# Mutating a nanobody against a DUF86 domain-containing protein

The starting design was a nanobody (VHH) modelled on a mostly helical surface of a DUF86 domain-containing protein from Pseudomonadota. All structures and binding effects described here were computed, not measured.

Target sequence: MARNDQERITDILAAISDIRSDTDGLIFEAFAANPTRVRSVLFSIGIIGEAAKGLGPDFKAAHPEIPWRAMAGIRDRIVHEYFRLNVRRIWEVVTDDLDSLESVLRAAIR

Starting nanobody: ELQLVESGGGLVQAGGSLTVSCAASGFTSGIYVMGWSRQAPGKERELVAAIYSDGITYYADTVKGRFTISRDNAKNTLYLQMNSLKPEDTAMYYCAADTDVDISLLKPRFDYWGQGTQVTVSG

Residues are numbered sequentially along each chain, not by an antibody scheme.

The binder's third complementarity-determining loop, CDR3, supplied most of the interface. Its Ile103 lay against target Ile45, Ile74, Ile78, Ile90 and Val93, and its Leu105 against target Ile48, Met71, Val93, Asp97 and Leu101. Around this largely hydrophobic center, binder Asp98, Asp100 and Asp111 formed salt bridges with target Arg89, while binder Arg109 paired with target Glu92, Asp96 and Asp97. CDR1 reached target Arg77 and Arg84, and CDR2 met target Arg69, Ala70 and Arg77.

## Step 1: Threonine 57 to serine

Changing threonine 57 to serine in CDR2 was computed to be neutral, and the starting design was retained. The threonine had only grazed target Arg69, and the serine made no lasting contact. The deleted methyl group apparently contributed little.

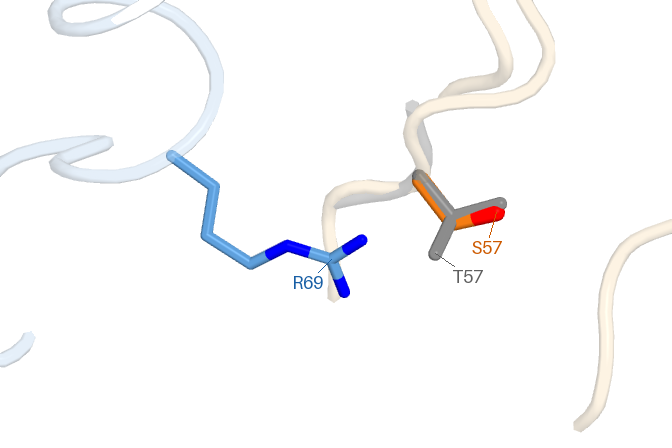
Threonine 57 to serine beside target Arg69, with the old side chain gray, the new one orange and the target blue. Throughout, dashed lines are the polar contacts of just the one model drawn; the text goes by what most predictions agree on, which may be fewer bonds.

## Step 2: Isoleucine 103 to phenylalanine

The CDR3 mutation isoleucine 103 to phenylalanine was computed to be unfavorable and was dropped. The ring kept target Ile78 and Ile90 and reached Leu42 and Leu85, but gave up Ile45, Ile74 and Val93. Binder Val101 also lost contact with target Leu85. Both side chains are hydrophobic, so the likely problem was shape, with a flat ring fitting these helices less well than a branched chain.

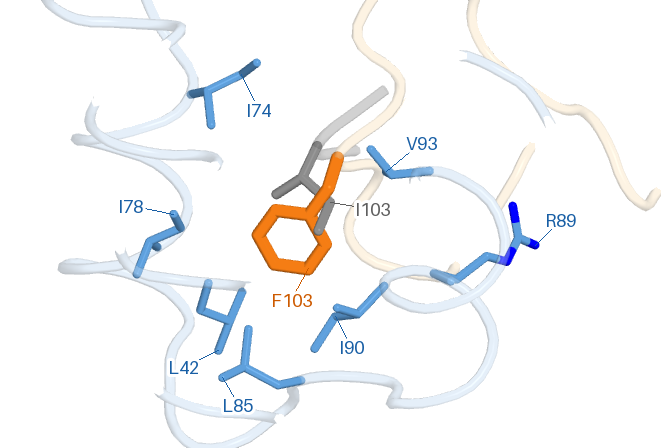
Isoleucine 103 to phenylalanine among target Leu42, Ile74, Ile78, Leu85, Ile90 and Val93.

## Step 3: Aspartate 54 to asparagine and threonine 99 to glutamine

Aspartate 54 to asparagine in CDR2 came with threonine 99 to glutamine in CDR3, and the pair was computed to be unfavorable. Neutralizing position 54 removed its salt bridge to target Arg77, whereas position 99 kept its backbone hydrogen bond to target Arg84. Packing was also lost between binder Asp100 and target Arg89, and between binder Leu105 and target Leu101. The missing salt bridge was a plausible cause, though neither mutation was tested alone. Both were discarded.

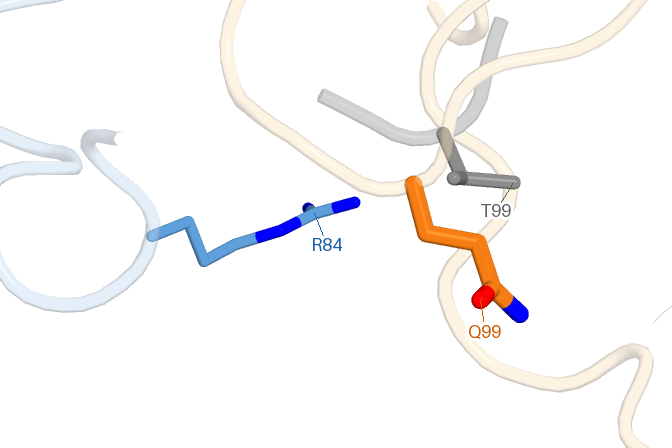
Threonine 99 to glutamine beside target Arg84.

## Step 4: Tyrosine 32 to aspartate

In CDR1, tyrosine 32 to aspartate was computed to be favorable, and this variant became the best design so far. The tyrosine had rested against target Arg77 and hydrogen-bonded to it, while the aspartate hardly reached it, so direct contacts did not explain the gain. A negative charge near target Arg77 and Arg84 may have helped through longer-range attraction.

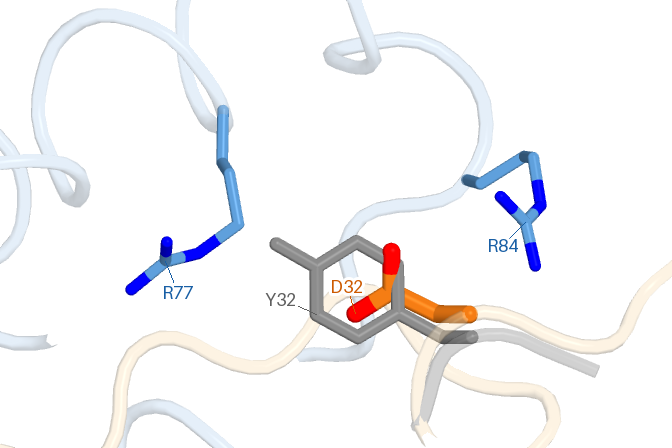
Tyrosine 32 to aspartate with target Arg77 and Arg84.

## Step 5: Serine 104 to glycine

With Asp32 carried forward, serine 104 to glycine in CDR3 was computed to be unfavorable and was not kept. Both residues only brushed target Ile74, Val93 and Asp97, and binder Ile103 even gained contact with target Leu85, so the contacts offered no clear reason. Glycine allows more backbone freedom and may have loosened the loop between binder Ile103 and Leu105.

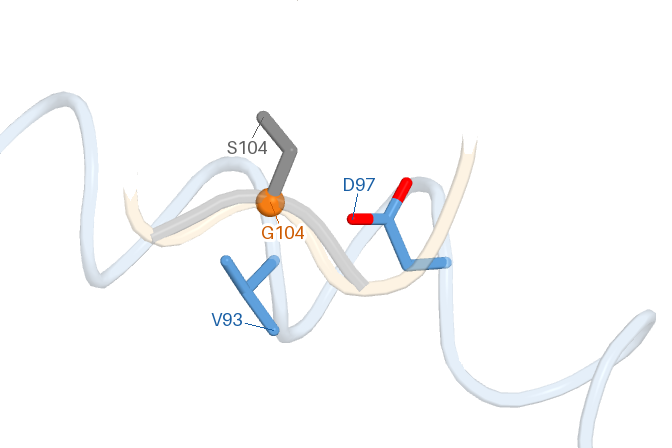
Serine 104 to glycine near target Val93 and Asp97.

## Step 6: Isoleucine 56 to threonine

The computed effect of isoleucine 56 to threonine in CDR2 was negligible, so isoleucine stayed. The threonine still lay against target Arg69 and also met Ala70. This position seemed to accept a smaller, more polar branched side chain without benefiting from it.

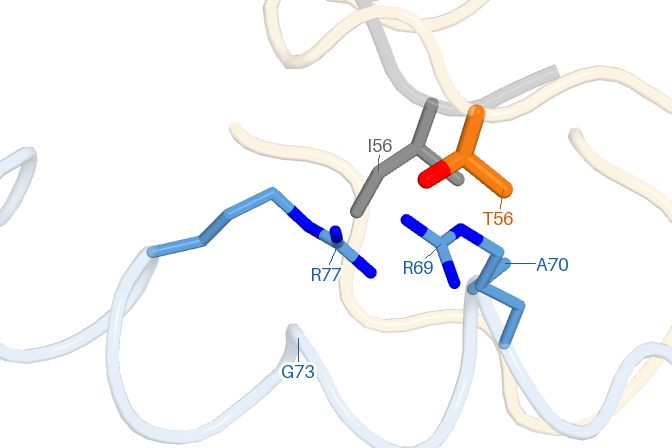
Isoleucine 56 to threonine with target Arg69, Ala70, Gly73 and Arg77.

## Step 7: Leucine 106 to lysine

Leucine 106 to lysine in CDR3 was computed to be neutral, leaving the best design so far unchanged. Like the leucine, the lysine leaned on target Asp97, and it added a hydrogen bond to the backbone of target Asp96. Binder Ile103 also picked up target Leu85. The cost of restraining and partly desolvating a flexible, charged side chain may have offset these additions.

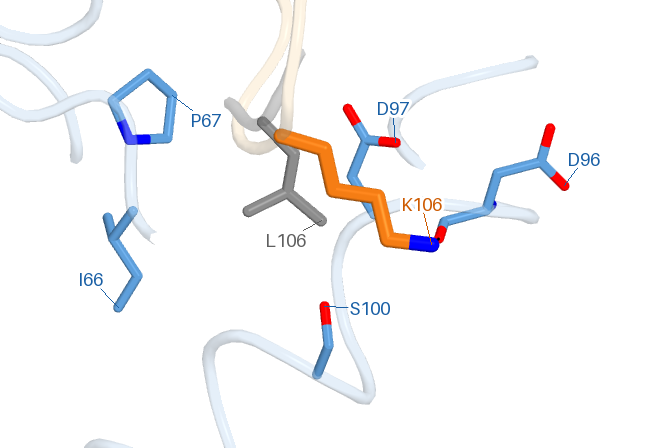
Leucine 106 to lysine among target Ile66, Pro67, Asp96, Asp97 and Ser100.

## Step 8: Isoleucine 103 to phenylalanine and leucine 105 to phenylalanine

Together, isoleucine 103 to phenylalanine and leucine 105 to phenylalanine were computed to be strongly unfavorable and were rejected. The original CDR3 residues had covered the target's hydrophobic patch, including Ile48, Met71, Ile78, Ile90 and Val93. The variant could not be placed reliably on the target, so its contacts were unknown. The penalty was larger than for Phe103 alone in step 2, hinting that a second ring crowded the site, although that earlier design lacked Asp32.

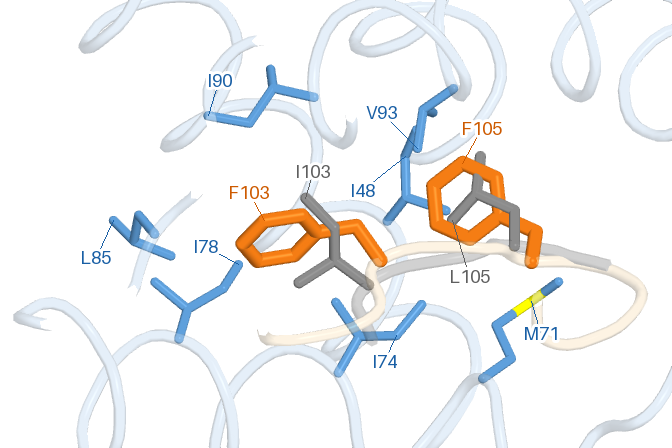
Isoleucine 103 to phenylalanine and leucine 105 to phenylalanine with target Ile48, Met71, Ile74, Ile78, Ile90 and Val93.

## Step 9: Glycine 30 to asparagine and arginine 109 to asparagine

This step combined glycine 30 to asparagine in CDR1 with arginine 109 to asparagine in CDR3, and it was computed to be unfavorable. Asn30 made a backbone hydrogen bond to target Arg84, which the glycine had only skimmed in the best design so far. At position 109, salt bridges to target Glu92, Asp96 and Asp97 gave way to a hydrogen bond with Glu92. A short, neutral amide probably served that acidic patch poorly, but its effect was not isolated. Neither mutation was kept.

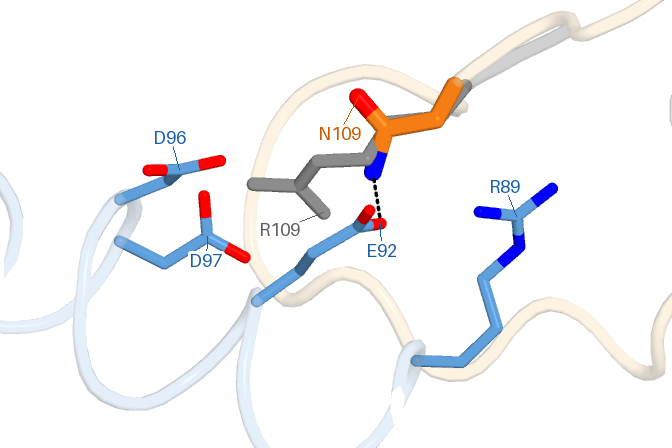
Arginine 109 to asparagine with target Arg89, Glu92, Asp96 and Asp97.

## Step 10: Isoleucine 103 to methionine and arginine 109 to asparagine

Pairing isoleucine 103 to methionine with arginine 109 to asparagine in CDR3 was also computed to be unfavorable, and both were set aside. The methionine kept target Ile78 and Ile90 but traded Ile74 and Val93 for Leu85 and Arg89. Asn109 again offered a hydrogen bond to target Glu92 in place of the salt bridges. The repeated result suggested that the arginine mattered, though the shifted hydrophobic packing could have contributed.

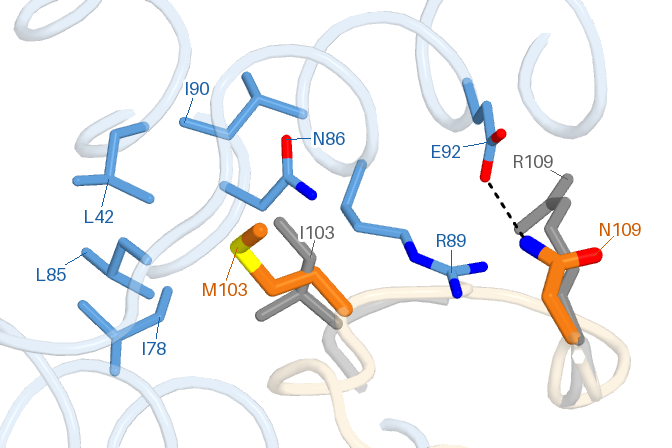
Isoleucine 103 to methionine and arginine 109 to asparagine with target Ile78, Leu85, Arg89, Ile90 and Glu92.

## Step 11: Isoleucine 103 to phenylalanine

Tried alone on the Asp32 design, isoleucine 103 to phenylalanine was again computed to be unfavorable and was dropped. The ring reached target Leu42, Leu85 and Arg89 but left Ile74 and Val93, and binder Val101 once more lost target Leu85. As in step 2, the ring seemed to take over a neighbor's contact while vacating part of its own site.

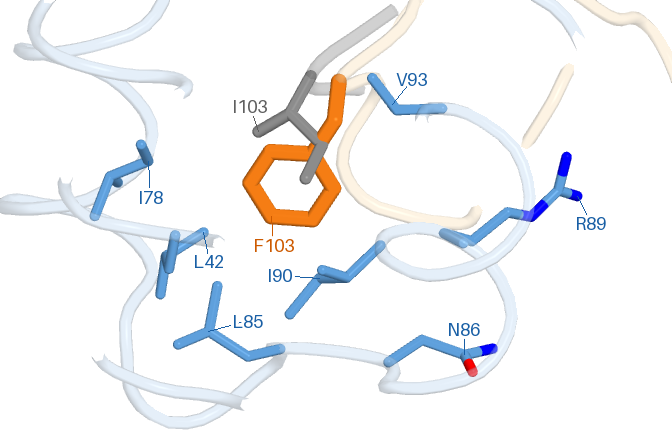
Isoleucine 103 to phenylalanine among target Leu42, Ile78, Leu85, Arg89, Ile90 and Val93.

## Step 12: Leucine 105 to lysine and leucine 106 to threonine

The adjacent CDR3 mutations leucine 105 to lysine and leucine 106 to threonine were computed to be strongly unfavorable. Both leucines had touched target Asp97, and Leu105 had also nestled against target Ile48, Met71 and Val93. No dependable bound arrangement emerged for the variant, which was discarded. Burying a charge at position 105 would be expected to cost a great deal, although the threonine may have shared responsibility.

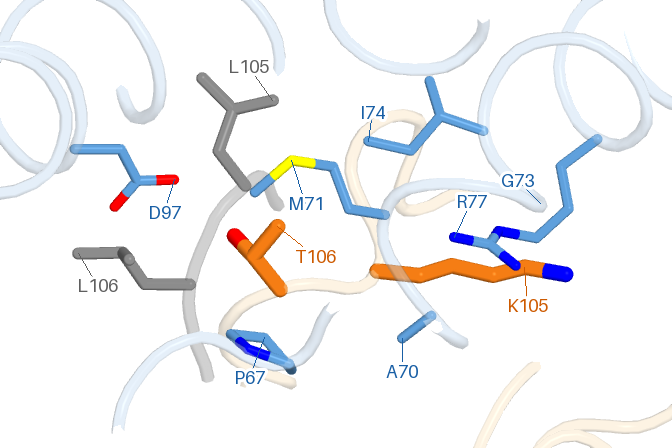
Leucine 105 to lysine and leucine 106 to threonine, laid onto the earlier design's pose, with target Pro67, Met71, Ile74 and Asp97.

## Step 13: Tyrosine 58 to phenylalanine and aspartate 102 to asparagine

Tyrosine 58 to phenylalanine in CDR2, made with aspartate 102 to asparagine in CDR3, was computed to be favorable. Both joined Asp32 in the best design so far. The tyrosine had made no stable contact, whereas the phenylalanine settled against Pro67 in a target loop. Position 102 kept its backbone hydrogen bond to target Arg77. Aromatic rings pack well against proline, making that contact a reasonable explanation, but the gain could not be assigned to either mutation alone.

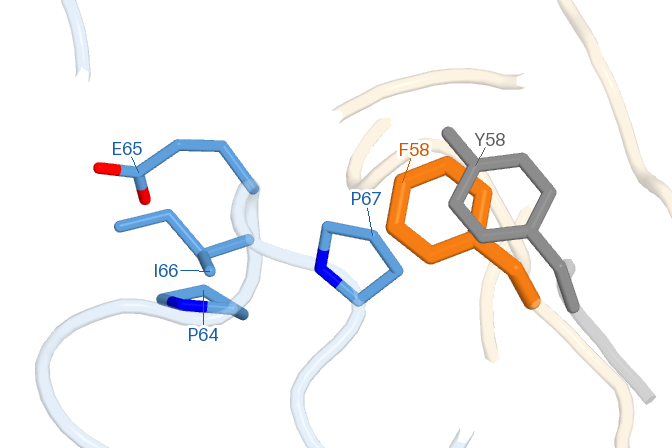
Tyrosine 58 to phenylalanine beside target Pro64, Glu65, Ile66 and Pro67.

## Step 14: Aspartate 98 to isoleucine

In CDR3, aspartate 98 to isoleucine was computed to be strongly favorable and was carried forward. The aspartate had formed a salt bridge with target Arg89, which the isoleucine scarcely touched, so the residue's own contacts did not account for the gain. Elsewhere, binder Ile103 exchanged target Ile74 for Arg89, binder Leu105 gained target Ile74, and binder Leu106 gained target Ile66. With binder Asp100 and Asp111 already pairing with Arg89, Asp98 may have been dispensable, and its replacement may have let the loop seat better.

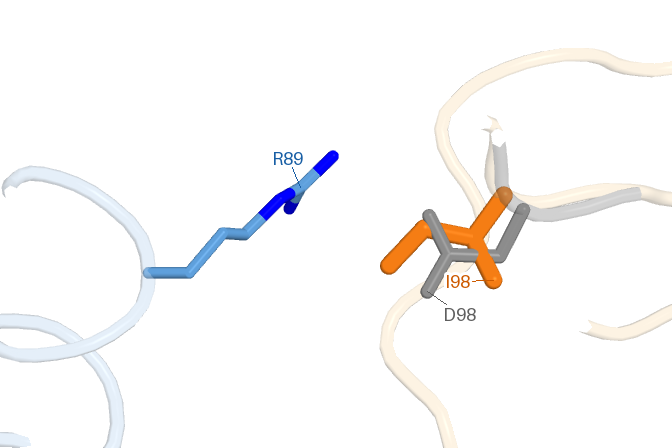
Aspartate 98 to isoleucine beside target Arg89.

## Step 15: Aspartate 100 to asparagine and leucine 105 to tyrosine

When aspartate 100 to asparagine was combined with leucine 105 to tyrosine in CDR3, the result was computed to be strongly unfavorable. Asp100 had hydrogen-bonded to target Asn86 and paired with Arg89, while Leu105 had sat among target Ile48, Met71, Ile74 and Val93. The variant's placement was too uncertain to yield contacts. Lost charge, a bulky polar ring in the hydrophobic patch, or both could have been responsible. Neither mutation was retained.

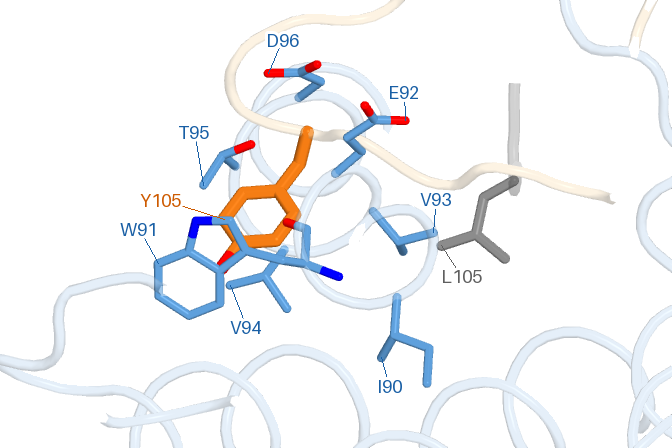
Leucine 105 to tyrosine, laid onto the earlier design's pose, with the target stretch from Ile90 to Asp96.

## Step 16: Leucine 106 to lysine

On the design now carrying Phe58, Asn102 and Ile98, leucine 106 to lysine was computed to be strongly unfavorable and was rejected. As in step 7, the lysine touched target Asp97 and hydrogen-bonded to the backbone of Asp96, but this time it cost the leucine's newer contact with target Ile66. Binder Phe58 also came away from target Glu65 and Pro67, and binder Ile103 moved from target Arg89 back to Ile45, Ile74 and Ile78. A mutation that had been neutral thus appeared to undo the seating that the later design had acquired.

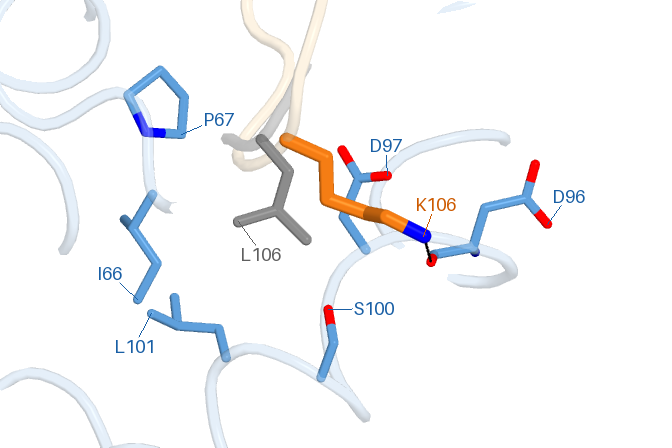
Leucine 106 to lysine with target Ile66, Pro67, Asp96, Asp97, Ser100 and Leu101.

## The final design and what the predictions favored

The best design overall came from step 14 and carried tyrosine 32 to aspartate, tyrosine 58 to phenylalanine, aspartate 98 to isoleucine and aspartate 102 to asparagine. It was computed to be far more favorable than the start, and its interface was predicted with confidence.

Final nanobody: ELQLVESGGGLVQAGGSLTVSCAASGFTSGIDVMGWSRQAPGKERELVAAIYSDGITFYADTVKGRFTISRDNAKNTLYLQMNSLKPEDTAMYYCAAITDVNISLLKPRFDYWGQGTQVTVSG

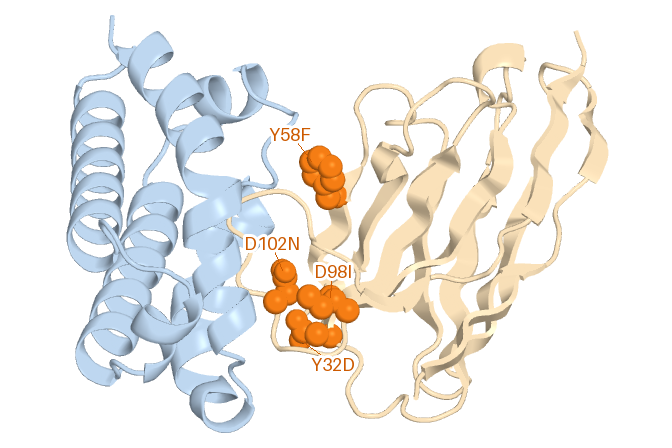
The whole final complex, with the target pale blue, the binder pale orange and the side chains that differ from the start as orange spheres.

The predictions favored branched aliphatic side chains at the center of CDR3: Ile103 against target Arg89, Ile90 and Val93, Leu105 among target Ile48, Met71, Ile74 and Val93, and Leu106 against target Ile66 and Asp97. Around them, the final model kept complementary charges, with binder Asp100 and Asp111 on target Arg89 and binder Arg109 on target Glu92 and Asp97. In CDR2, Phe58, favored together with Asn102, extended the interface to target Glu65 and Pro67. Isoleucine was preferred at binder position 98 and aspartate at 32, even though each gave up a direct polar contact.

The predictions disfavored phenylalanine at binder position 103, glycine at 104 and, once Leu106 had reached target Ile66, lysine at 106. They also disfavored every variant with an aromatic or charged residue at 105 or a neutralized Asp54, Asp100 or Arg109, although those changes were only tested alongside others. Overall, they favored a closely fitting aliphatic core with selected charge pairs around it over added bulk at the center.